Interviewer: What is the target, and where is the site?

Designer: It is a polymerase beta nucleotidyltransferase domain-containing protein from Methylococcales, possibly just one domain. An 87-residue minibinder lies mainly against its C-terminal helices. All structures and binding effects here are computed, not measured, and may be mistaken.

Interviewer: The target sequence is: MDLIELESVLKHWLSEHTEIELAILFGSYAKGTATDHSDIDFAIKLSSRQGIKAGDKLAYIQQLSILLSRDIDLIDLRSVGQPLLAQIIKYGKRLLGSDADYAQLAINNINSIQDFTPYIERMLTERRKRWLVNG

The starting binder is: QPPESPVARMRRAAVREFIRKNPELAPAARVLNAIILGEPDELERLEENPETRRLVANPENRRAVARGVKREIKEEAKRRARRARRQ

Structure prediction before any mutation:
Amino acid sequence: MDLIELESVLKHWLSEHTEIELAILFGSYAKGTATDHSDIDFAIKLSSRQGIKAGDKLAYIQQLSILLSRDIDLIDLRSVGQPLLAQIIKYGKRLLGSDADYAQLAINNINSIQDFTPYIERMLTERRKRWLVNG
Amino acid sequence: QPPESPVARMRRAAVREFIRKNPELAPAARVLNAIILGEPDELERLEENPETRRLVANPENRRAVARGVKREIKEEAKRRARRARRQ
Repeated sequence: MDLIELESVLKHWLSEHTEIELAILFGSYAKGTATDHSDIDFAIKLSSRQGIKAGDKLAYIQQLSILLSRDIDLIDLRSVGQPLLAQIIKYGKRLLGSDADYAQLAINNINSIQDFTPYIERMLTERRKRWLVNG
Repeated sequence: QPPESPVARMRRAAVREFIRKNPELAPAARVLNAIILGEPDELERLEENPETRRLVANPENRRAVARGVKREIKEEAKRRARRARRQ
């Protein structure tokens, strides 16, 4: 399934689910690195501040898995944390939502980084580990 | 290279505008940007500068950068909405 067909199916499905106000395709399909075996990474935000209930999440995954003949990794944007939020923002492709919705997502990303210092130490430590392993 | 998302482009524009308005805080704003983009090579390069470390160590600077960049993100979203209506 190519990206154009994938987006068409997802946008049609979204049109039948008006409770969804923001939807982002991310991961290998959004990056253009997907293979025939790649899962579909899909993030949504419901208008309900309660987020996605477990039963509804399973139902969405089942419906989408049937439509797309692929495994679905469904992420709730109301509860997503780091580092996944940064990946969704950096590489995600908008399927539904306004610029204002996207601005709020970027603001939430900054809010999730309450203190620069711990993130600096974590990132530099992980970089040094790659250096030690590779060479 | 994968294409940068619209959110990432909006944030980059907001950081650029914050720096233009607050040049004394530019090193701290670049550190924030490297953290939220997950760019450890850039973060290491920035942290080699003692002035950058001093600016980032000050919690008032960190708060000013975070608040200012968030404000610029909202303004960039407004600018994009106005452009779309004209087109």

Substitutions are always in the binder. Is p.Arg62Gln predicted to bind less or more avidly than the start?

Designer: Much more avidly. Arg62, in helix 5, forms a salt bridge with target Asp115 and rests against target Phe116. Glutamine keeps the Phe116 contact and trades the bridge for a hydrogen bond to that residue's backbone, which may suit a shorter, neutral side chain. This becomes the running best.

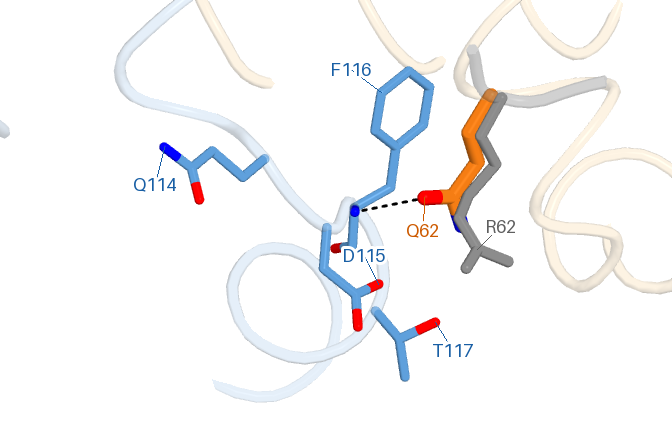
The p.Arg62Gln substitution near target Asp115 and Phe116, with the old side chain gray, the new one orange and target residues blue. The close-ups each come from a single predicted structure, whose polar contacts are dashed; the text goes by what most predictions agree on, which may be fewer bonds.

Interviewer: Is the mutant with p.Pro6Asp and p.Val7Phe predicted to bind more strongly?

Designer: Yes, it appears to, and both carry forward. In helix 1, position 6 exchanges contact with target Tyr102 for a salt bridge to target Arg94. Phe7 keeps valine's contacts with target Ile89 and Tyr102 and also reaches Leu105 and Ala106. Either change could be responsible.

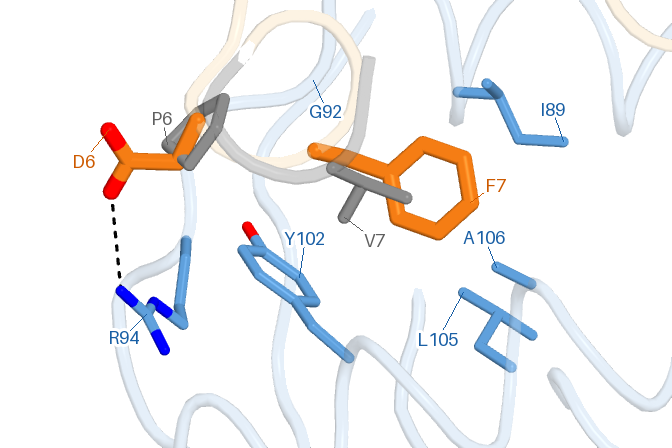
The p.Pro6Asp and p.Val7Phe substitutions with target Ile89, Arg94, Tyr102, Leu105 and Ala106.

Interviewer: Would predicted binding be better or worse after p.Ile36Ser?

Designer: Better, so it stays. Ile36, in helix 2, only grazes target Ala86, Asn109, Ile110 and Ile113. Ser36 has a backbone hydrogen bond with Asn109. Binder Arg11 also gains a hydrogen bond to Asn109, and it and binder Leu32 now meet Ile110. The smaller residue may let its neighbours settle closer.

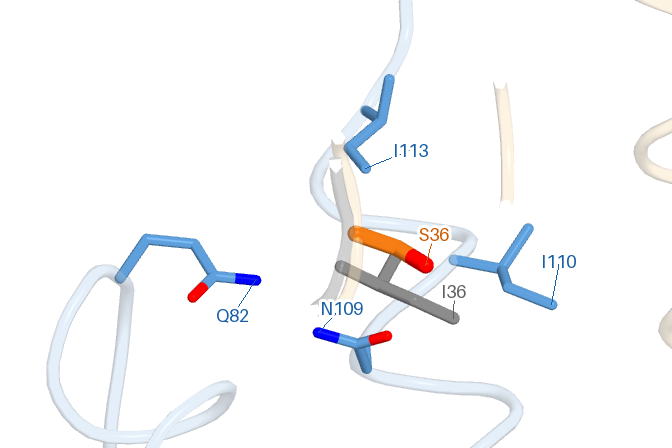
The p.Ile36Ser substitution with target Asn109, Ile110 and Ile113.

Interviewer: Should p.Asp6Ala with p.Gln62Arg bind less or more avidly than the running best?

Designer: Less avidly, by prediction, so neither is kept. Ala6 loses the salt bridge to target Arg94 and just brushes target Tyr102. Arg62 still touches target Phe116 but lacks the hydrogen bond to its backbone. Both polar losses plausibly contribute.

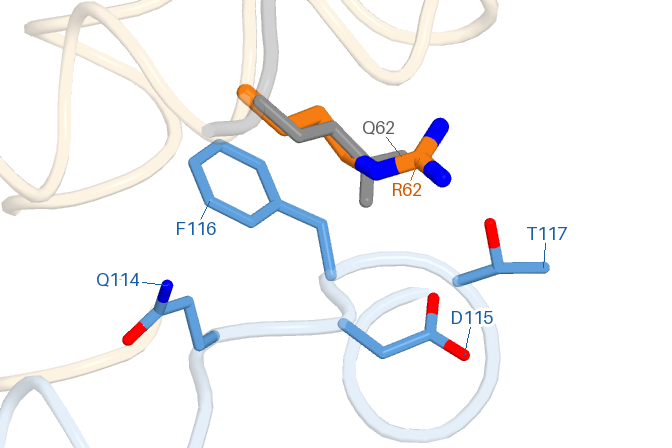
The p.Gln62Arg substitution near target Asp115 and Phe116.

Interviewer: Is p.Phe7Thr with p.Gly38Leu expected to bind more strongly?

Designer: Yes, it appears stronger, and becomes the running best. Thr7 retains target Ile89 but gives up the ring's contacts with Ile24, Arg94 and Tyr102, while binder Ala8 gains a backbone hydrogen bond with Ile89. In the loop after helix 2, Gly38 has only faint contacts, whereas leucine lies against target Gln82, Pro83 and Ala86. The credit cannot be divided.

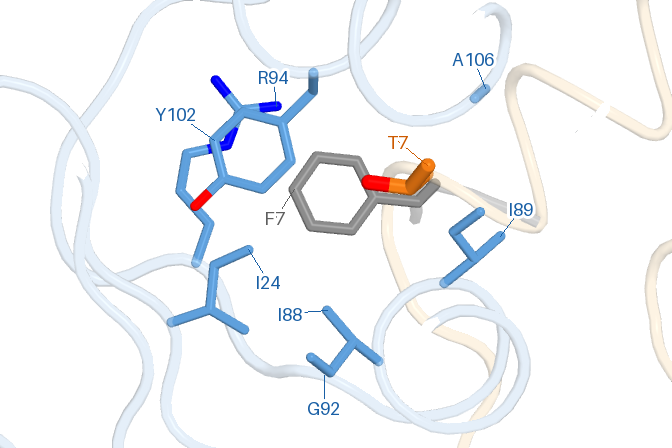
The p.Phe7Thr substitution with target Ile24, Ile89, Arg94 and Tyr102.

Interviewer: Would the model bind better or worse after p.Asp6Tyr and p.Arg80Gln?

Designer: Much worse, apparently, so both are dropped. In the running best, Asp6 pairs with target Arg94, and Arg80, in helix 5, touches target Asp99. Removing both charges may spoil that complementarity, but the mutant has no reliable placement from which to read new contacts.

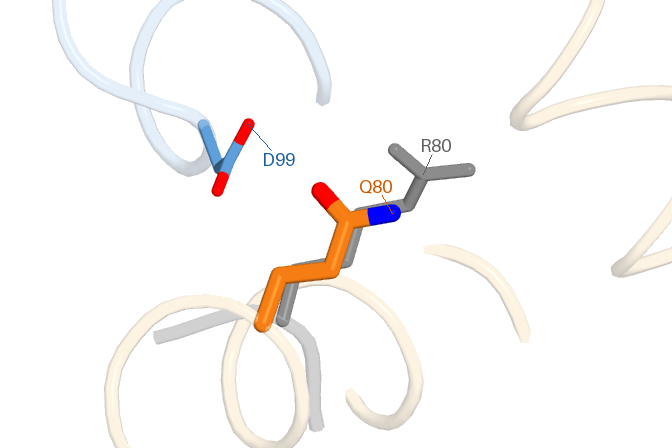
The p.Arg80Gln substitution near target Asp99, overlaid on the earlier design's pose.

Interviewer: Is p.Glu4Asp predicted to bind less or more avidly?

Designer: Far less avidly, and it is set aside. Glu4, in the N-terminal loop, only skims target Lys90. Aspartate keeps the charge and is one carbon shorter, yet the predicted arrangement becomes uncertain. The contacts do not explain so large an effect.

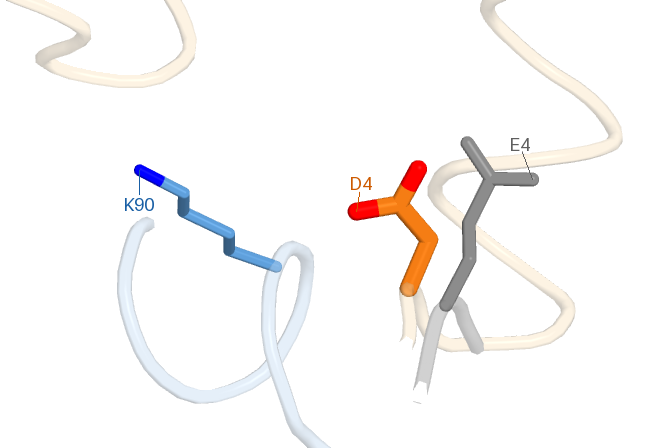
The p.Glu4Asp substitution near target Lys90.

Interviewer: Is the p.Thr7Glu mutant predicted to bind more strongly?

Designer: No, it appears far weaker and is discarded. Thr7 sits against target Ile89, while the glutamate mutant has no dependable docking position. Valine, phenylalanine and threonine all fit here, so I suspect the cost of burying a charge in hydrophobic surroundings.

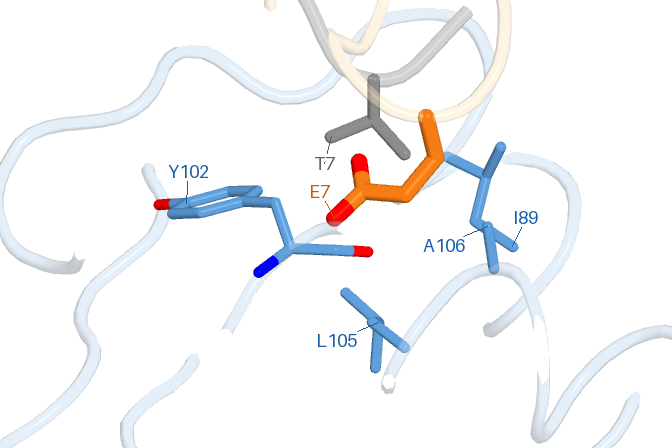
The p.Thr7Glu substitution with target Ile89, Tyr102 and Leu105, overlaid on the earlier design's pose.

Interviewer: Would predicted binding be better or worse after p.Pro3Glu and p.Lys70Trp?

Designer: Much worse, so neither stays. Pro3, in the N-terminal loop, touches target Lys31. Lys70, in helix 5, lays its chain along target Ile107 and Ile110 and hydrogen-bonds to Asn111. A rigid ring may be unable to do both jobs, but the mutant cannot be placed with confidence, and either substitution could be responsible.

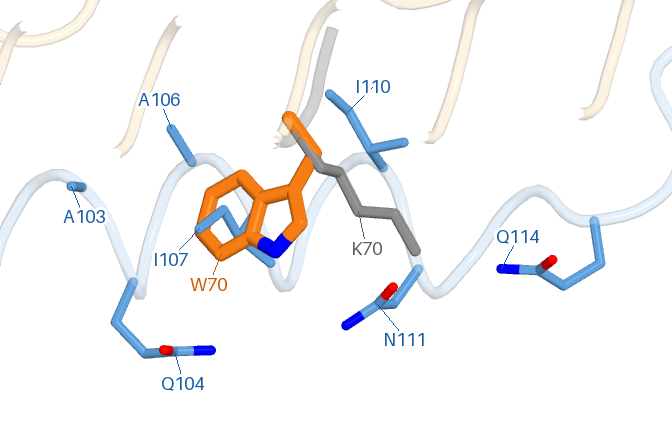
The p.Lys70Trp substitution with target Ile107, Ile110 and Asn111, overlaid on the earlier design's pose.

Interviewer: Should p.Glu44Trp bind less or more avidly than the running best?

Designer: Far less avidly, the prediction says, and it is rejected. Glu44, in helix 3, touches target Leu124 and forms a salt bridge with Arg127. Tryptophan finds no lasting contact. The binder shifts, and its Ala8, Met10 and Arg11 lose contacts too, suggesting that the glutamate helps position the whole binder.

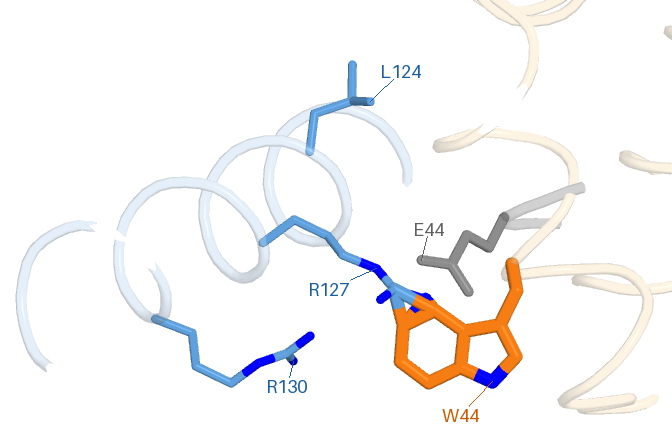
The p.Glu44Trp substitution with target Leu124, Arg127 and Arg130.

Interviewer: Is p.Glu4Asp with p.Arg11Val predicted to bind more strongly?

Designer: Yes, it appears stronger, and both carry forward. Asp4 turns a glancing contact with target Lys90 into a salt bridge. In helix 1, Val11 surrenders arginine's hydrogen bonds to target Ala106 and Asn109 and only brushes Ile89 and Ala106. Binder Thr7 gains a hydrogen bond to target Arg94. Since p.Glu4Asp alone is predicted to bind far more weakly, its effect depends on position 11, perhaps because valine lets this end reseat.

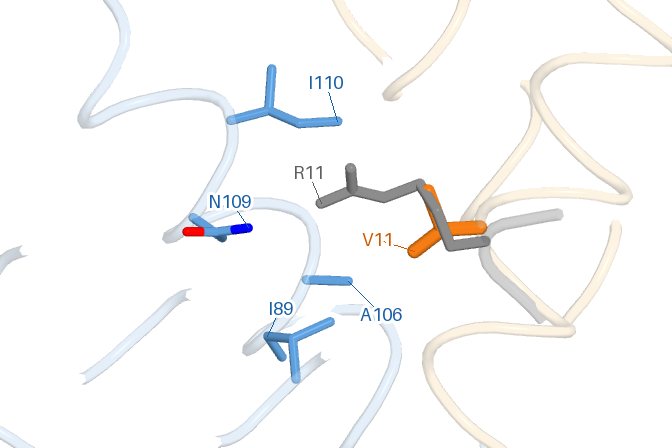
The p.Arg11Val substitution with target Ile89, Ala106, Asn109 and Ile110.

Interviewer: Would the binder be expected to bind better or worse after p.Pro40Leu and p.Lys74Leu?

Designer: Neither, it should be similar, so the running best stands. Leu40, in helix 3, meets target Met123 and Arg127 as proline does. Leu74, in helix 5, meets target Ile107 as lysine does. Neither leucine finds a new partner.

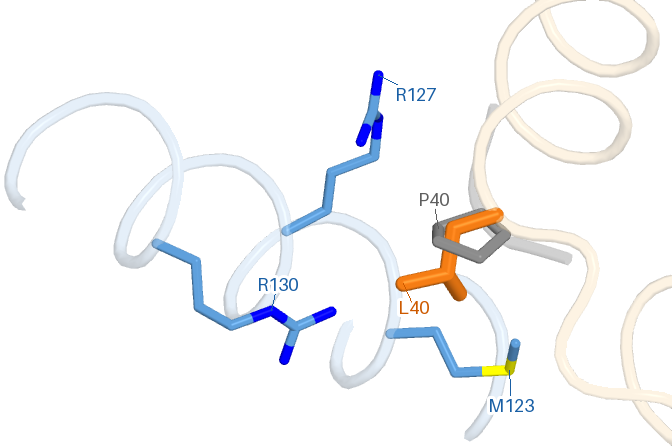
The p.Pro40Leu substitution with target Met123, Arg127 and Arg130.

Interviewer: Is p.Thr7Phe with p.Met10Leu predicted to bind less or more avidly?

Designer: Far less avidly, so both are dropped. Phe7 adds target Ile24, Tyr102 and Leu105 to its Ile89 contact but loses threonine's hydrogen bond to Arg94. Nearby, Leu10 keeps target Ala103 and exchanges Asp99 for Tyr102. Binder Ser5 loses its backbone pairing with target Lys90. Phenylalanine appears in an earlier improvement, so the trouble may be the leucine or the changed surroundings.

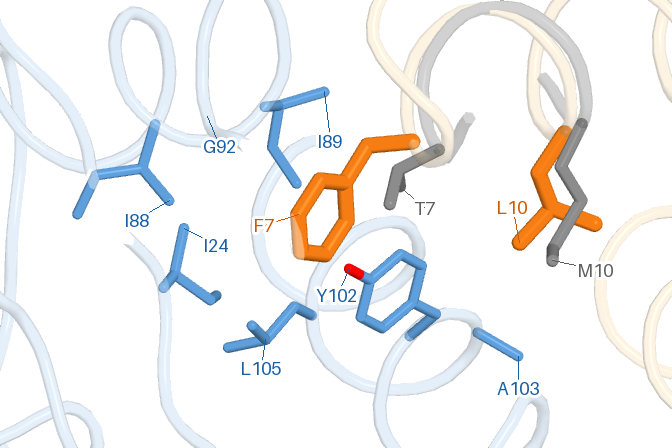
The p.Thr7Phe and p.Met10Leu substitutions with target Ile24, Ile89, Tyr102, Ala103 and Leu105.

Interviewer: Is p.Asp41Lys predicted to bind more strongly?

Designer: No, it appears comparable and is not adopted. Asp41, in helix 3, forms a salt bridge with target Arg127, whereas lysine merely rests against it. That bridge seems dispensable, perhaps because binder Glu44 also pairs with Arg127.

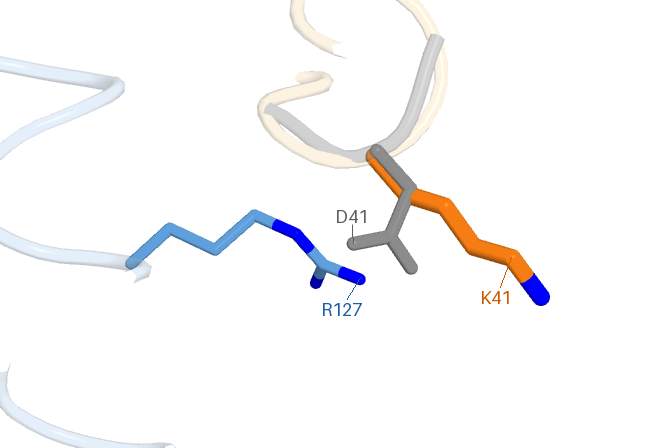
The p.Asp41Lys substitution near target Arg127.

Interviewer: Would predicted binding be better or worse after p.Gln1Leu?

Designer: Neither, it should be similar, and glutamine stays. At the binder's N-terminal tip, neither side chain holds a consistent contact with the target, so added hydrophobicity has little to work with.

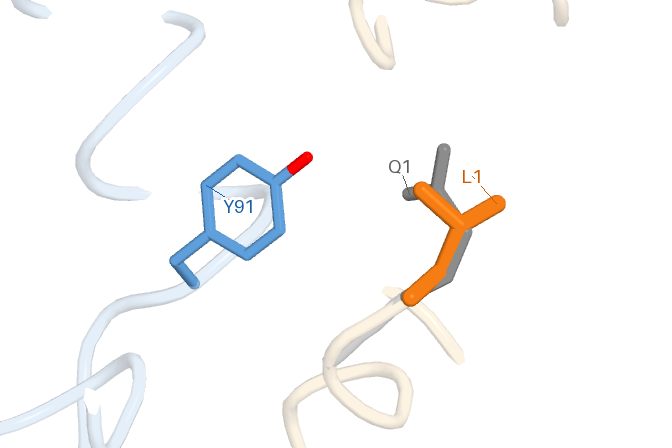
The p.Gln1Leu substitution near target Tyr91.

Interviewer: Should p.Pro3Leu bind less or more avidly than the running best?

Designer: About equally avidly, by prediction, so proline stays. Pro3 now only grazes target Tyr91. Leucine makes no persistent contact, and binder Pro2 also loses Tyr91, apparently at little cost.

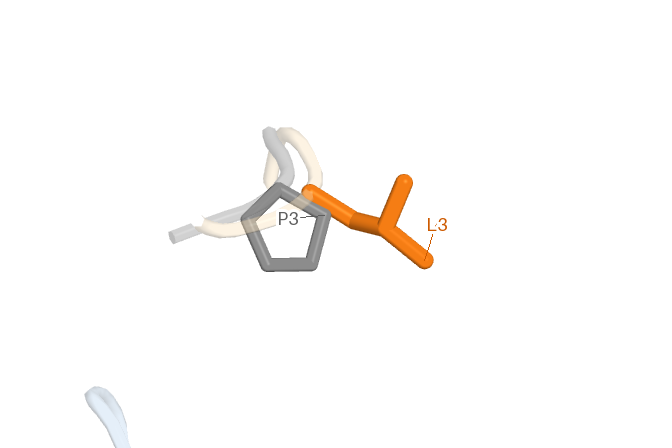
The p.Pro3Leu substitution, with no target residue close enough to draw.

Interviewer: Is p.Ser36Leu with p.Leu38Gly expected to bind more strongly?

Designer: No, it appears comparable, and neither is kept. Leu36 replaces the backbone hydrogen bond to target Asn109 with packing against Asn109 and Ile110. Gly38 leaves only a trace of leucine's contacts with target Ala86 and Gln87. A gain and a loss may cancel, or both may be minor.

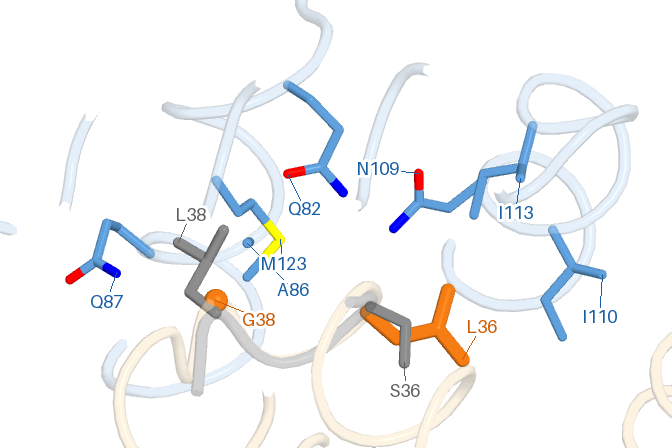
The p.Ser36Leu and p.Leu38Gly substitutions with target Ala86, Gln87, Asn109 and Ile110.

Interviewer: Would the model bind better or worse after p.Ile35Ala and p.Arg80Asn?

Designer: Neither, it should be similar, so the running best is unchanged. Ile35, in helix 2, nestles among target Ile113, Phe116, Tyr119, Ile120 and Met123, while alanine reaches only Tyr119. Asn80 loosens the contact with target Asp99 but removes a positive charge near target Arg94. That relief might offset the lost packing, though the contacts leave this unsettled.

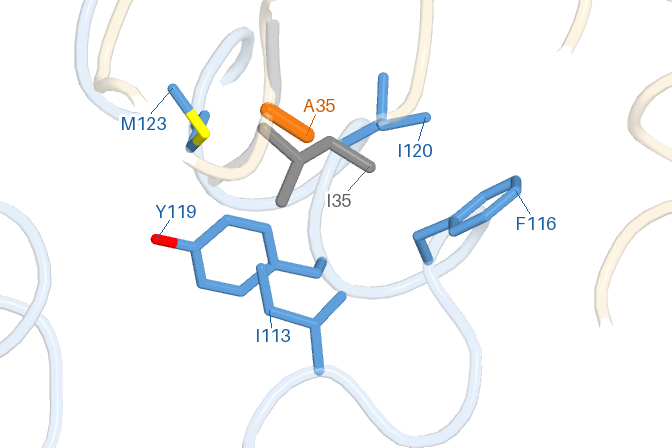
The p.Ile35Ala substitution with target Ile113, Phe116, Tyr119, Ile120 and Met123.

Interviewer: Is p.Val56Tyr with p.Ile73Tyr predicted to bind less or more avidly?

Designer: Far less avidly, and both are rejected. Val56, in helix 4, touches target Phe116. Ile73, in helix 5, fits against target Ala103, Ala106 and Ile107. The mutant yields no trustworthy arrangement, so crowding by either tyrosine is only an inference.

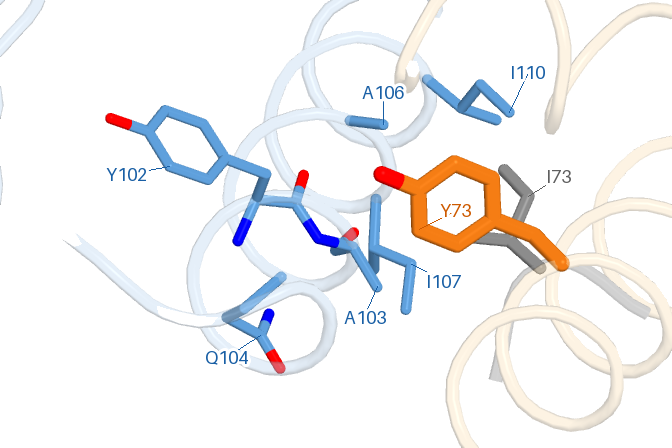
The p.Ile73Tyr substitution with target Ala103, Ala106 and Ile107, overlaid on the earlier design's pose.

Interviewer: Which design is best overall?

Designer: The one carrying p.Glu4Asp, p.Pro6Asp, p.Val7Thr, p.Arg11Val, p.Ile36Ser, p.Gly38Leu and p.Arg62Gln. It is predicted to bind far better than the start, with a confidently modelled interface.

Its sequence is: QPPDSDTARMVRAAVREFIRKNPELAPAARVLNAISLLEPDELERLEENPETRRLVANPENQRAVARGVKREIKEEAKRRARRARRQ

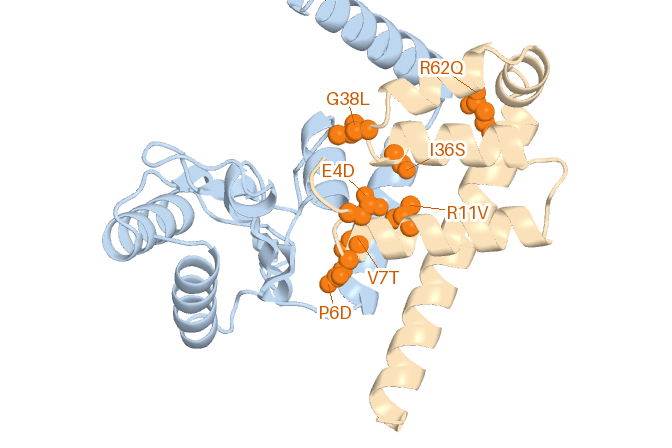
The final complex, with the target pale blue, the binder pale orange and side chains that differ from the start as orange spheres.

Interviewer: What does this target want from a binder?

Designer: The predictions favor polar anchors around compact hydrophobic contacts. The clearest are binder Gln62, bonding to the backbone of target Phe116, and binder Glu44, pairing with target Arg127. Near the binder's N-terminus, they favor Asp6 beside target Arg94, an uncharged residue such as Thr7 against target Ile89, and Asp4 facing target Lys90 when accompanied by Val11.

Binder Leu32, Ile35, Leu43 and Val56 cover the target's hydrophobic stretch from Ile110 to Leu124, while binder Met10, Lys70 and Ile73 line the helix bearing target Ala103 and Ile107. Serine is preferred to isoleucine at binder position 36. Positions 1, 3, 35, 40, 41 and 74 tolerate at least one alternative, some only tried in pairs.

The predictions argue against glutamate at binder position 7 and tryptophan at 44. Large aromatics at 6, 56, 70 and 73 are also suspect, although each comes with a second substitution. Finally, they favor judging substitutions in context, since the same one can accompany a predicted loss in one setting and a gain in another.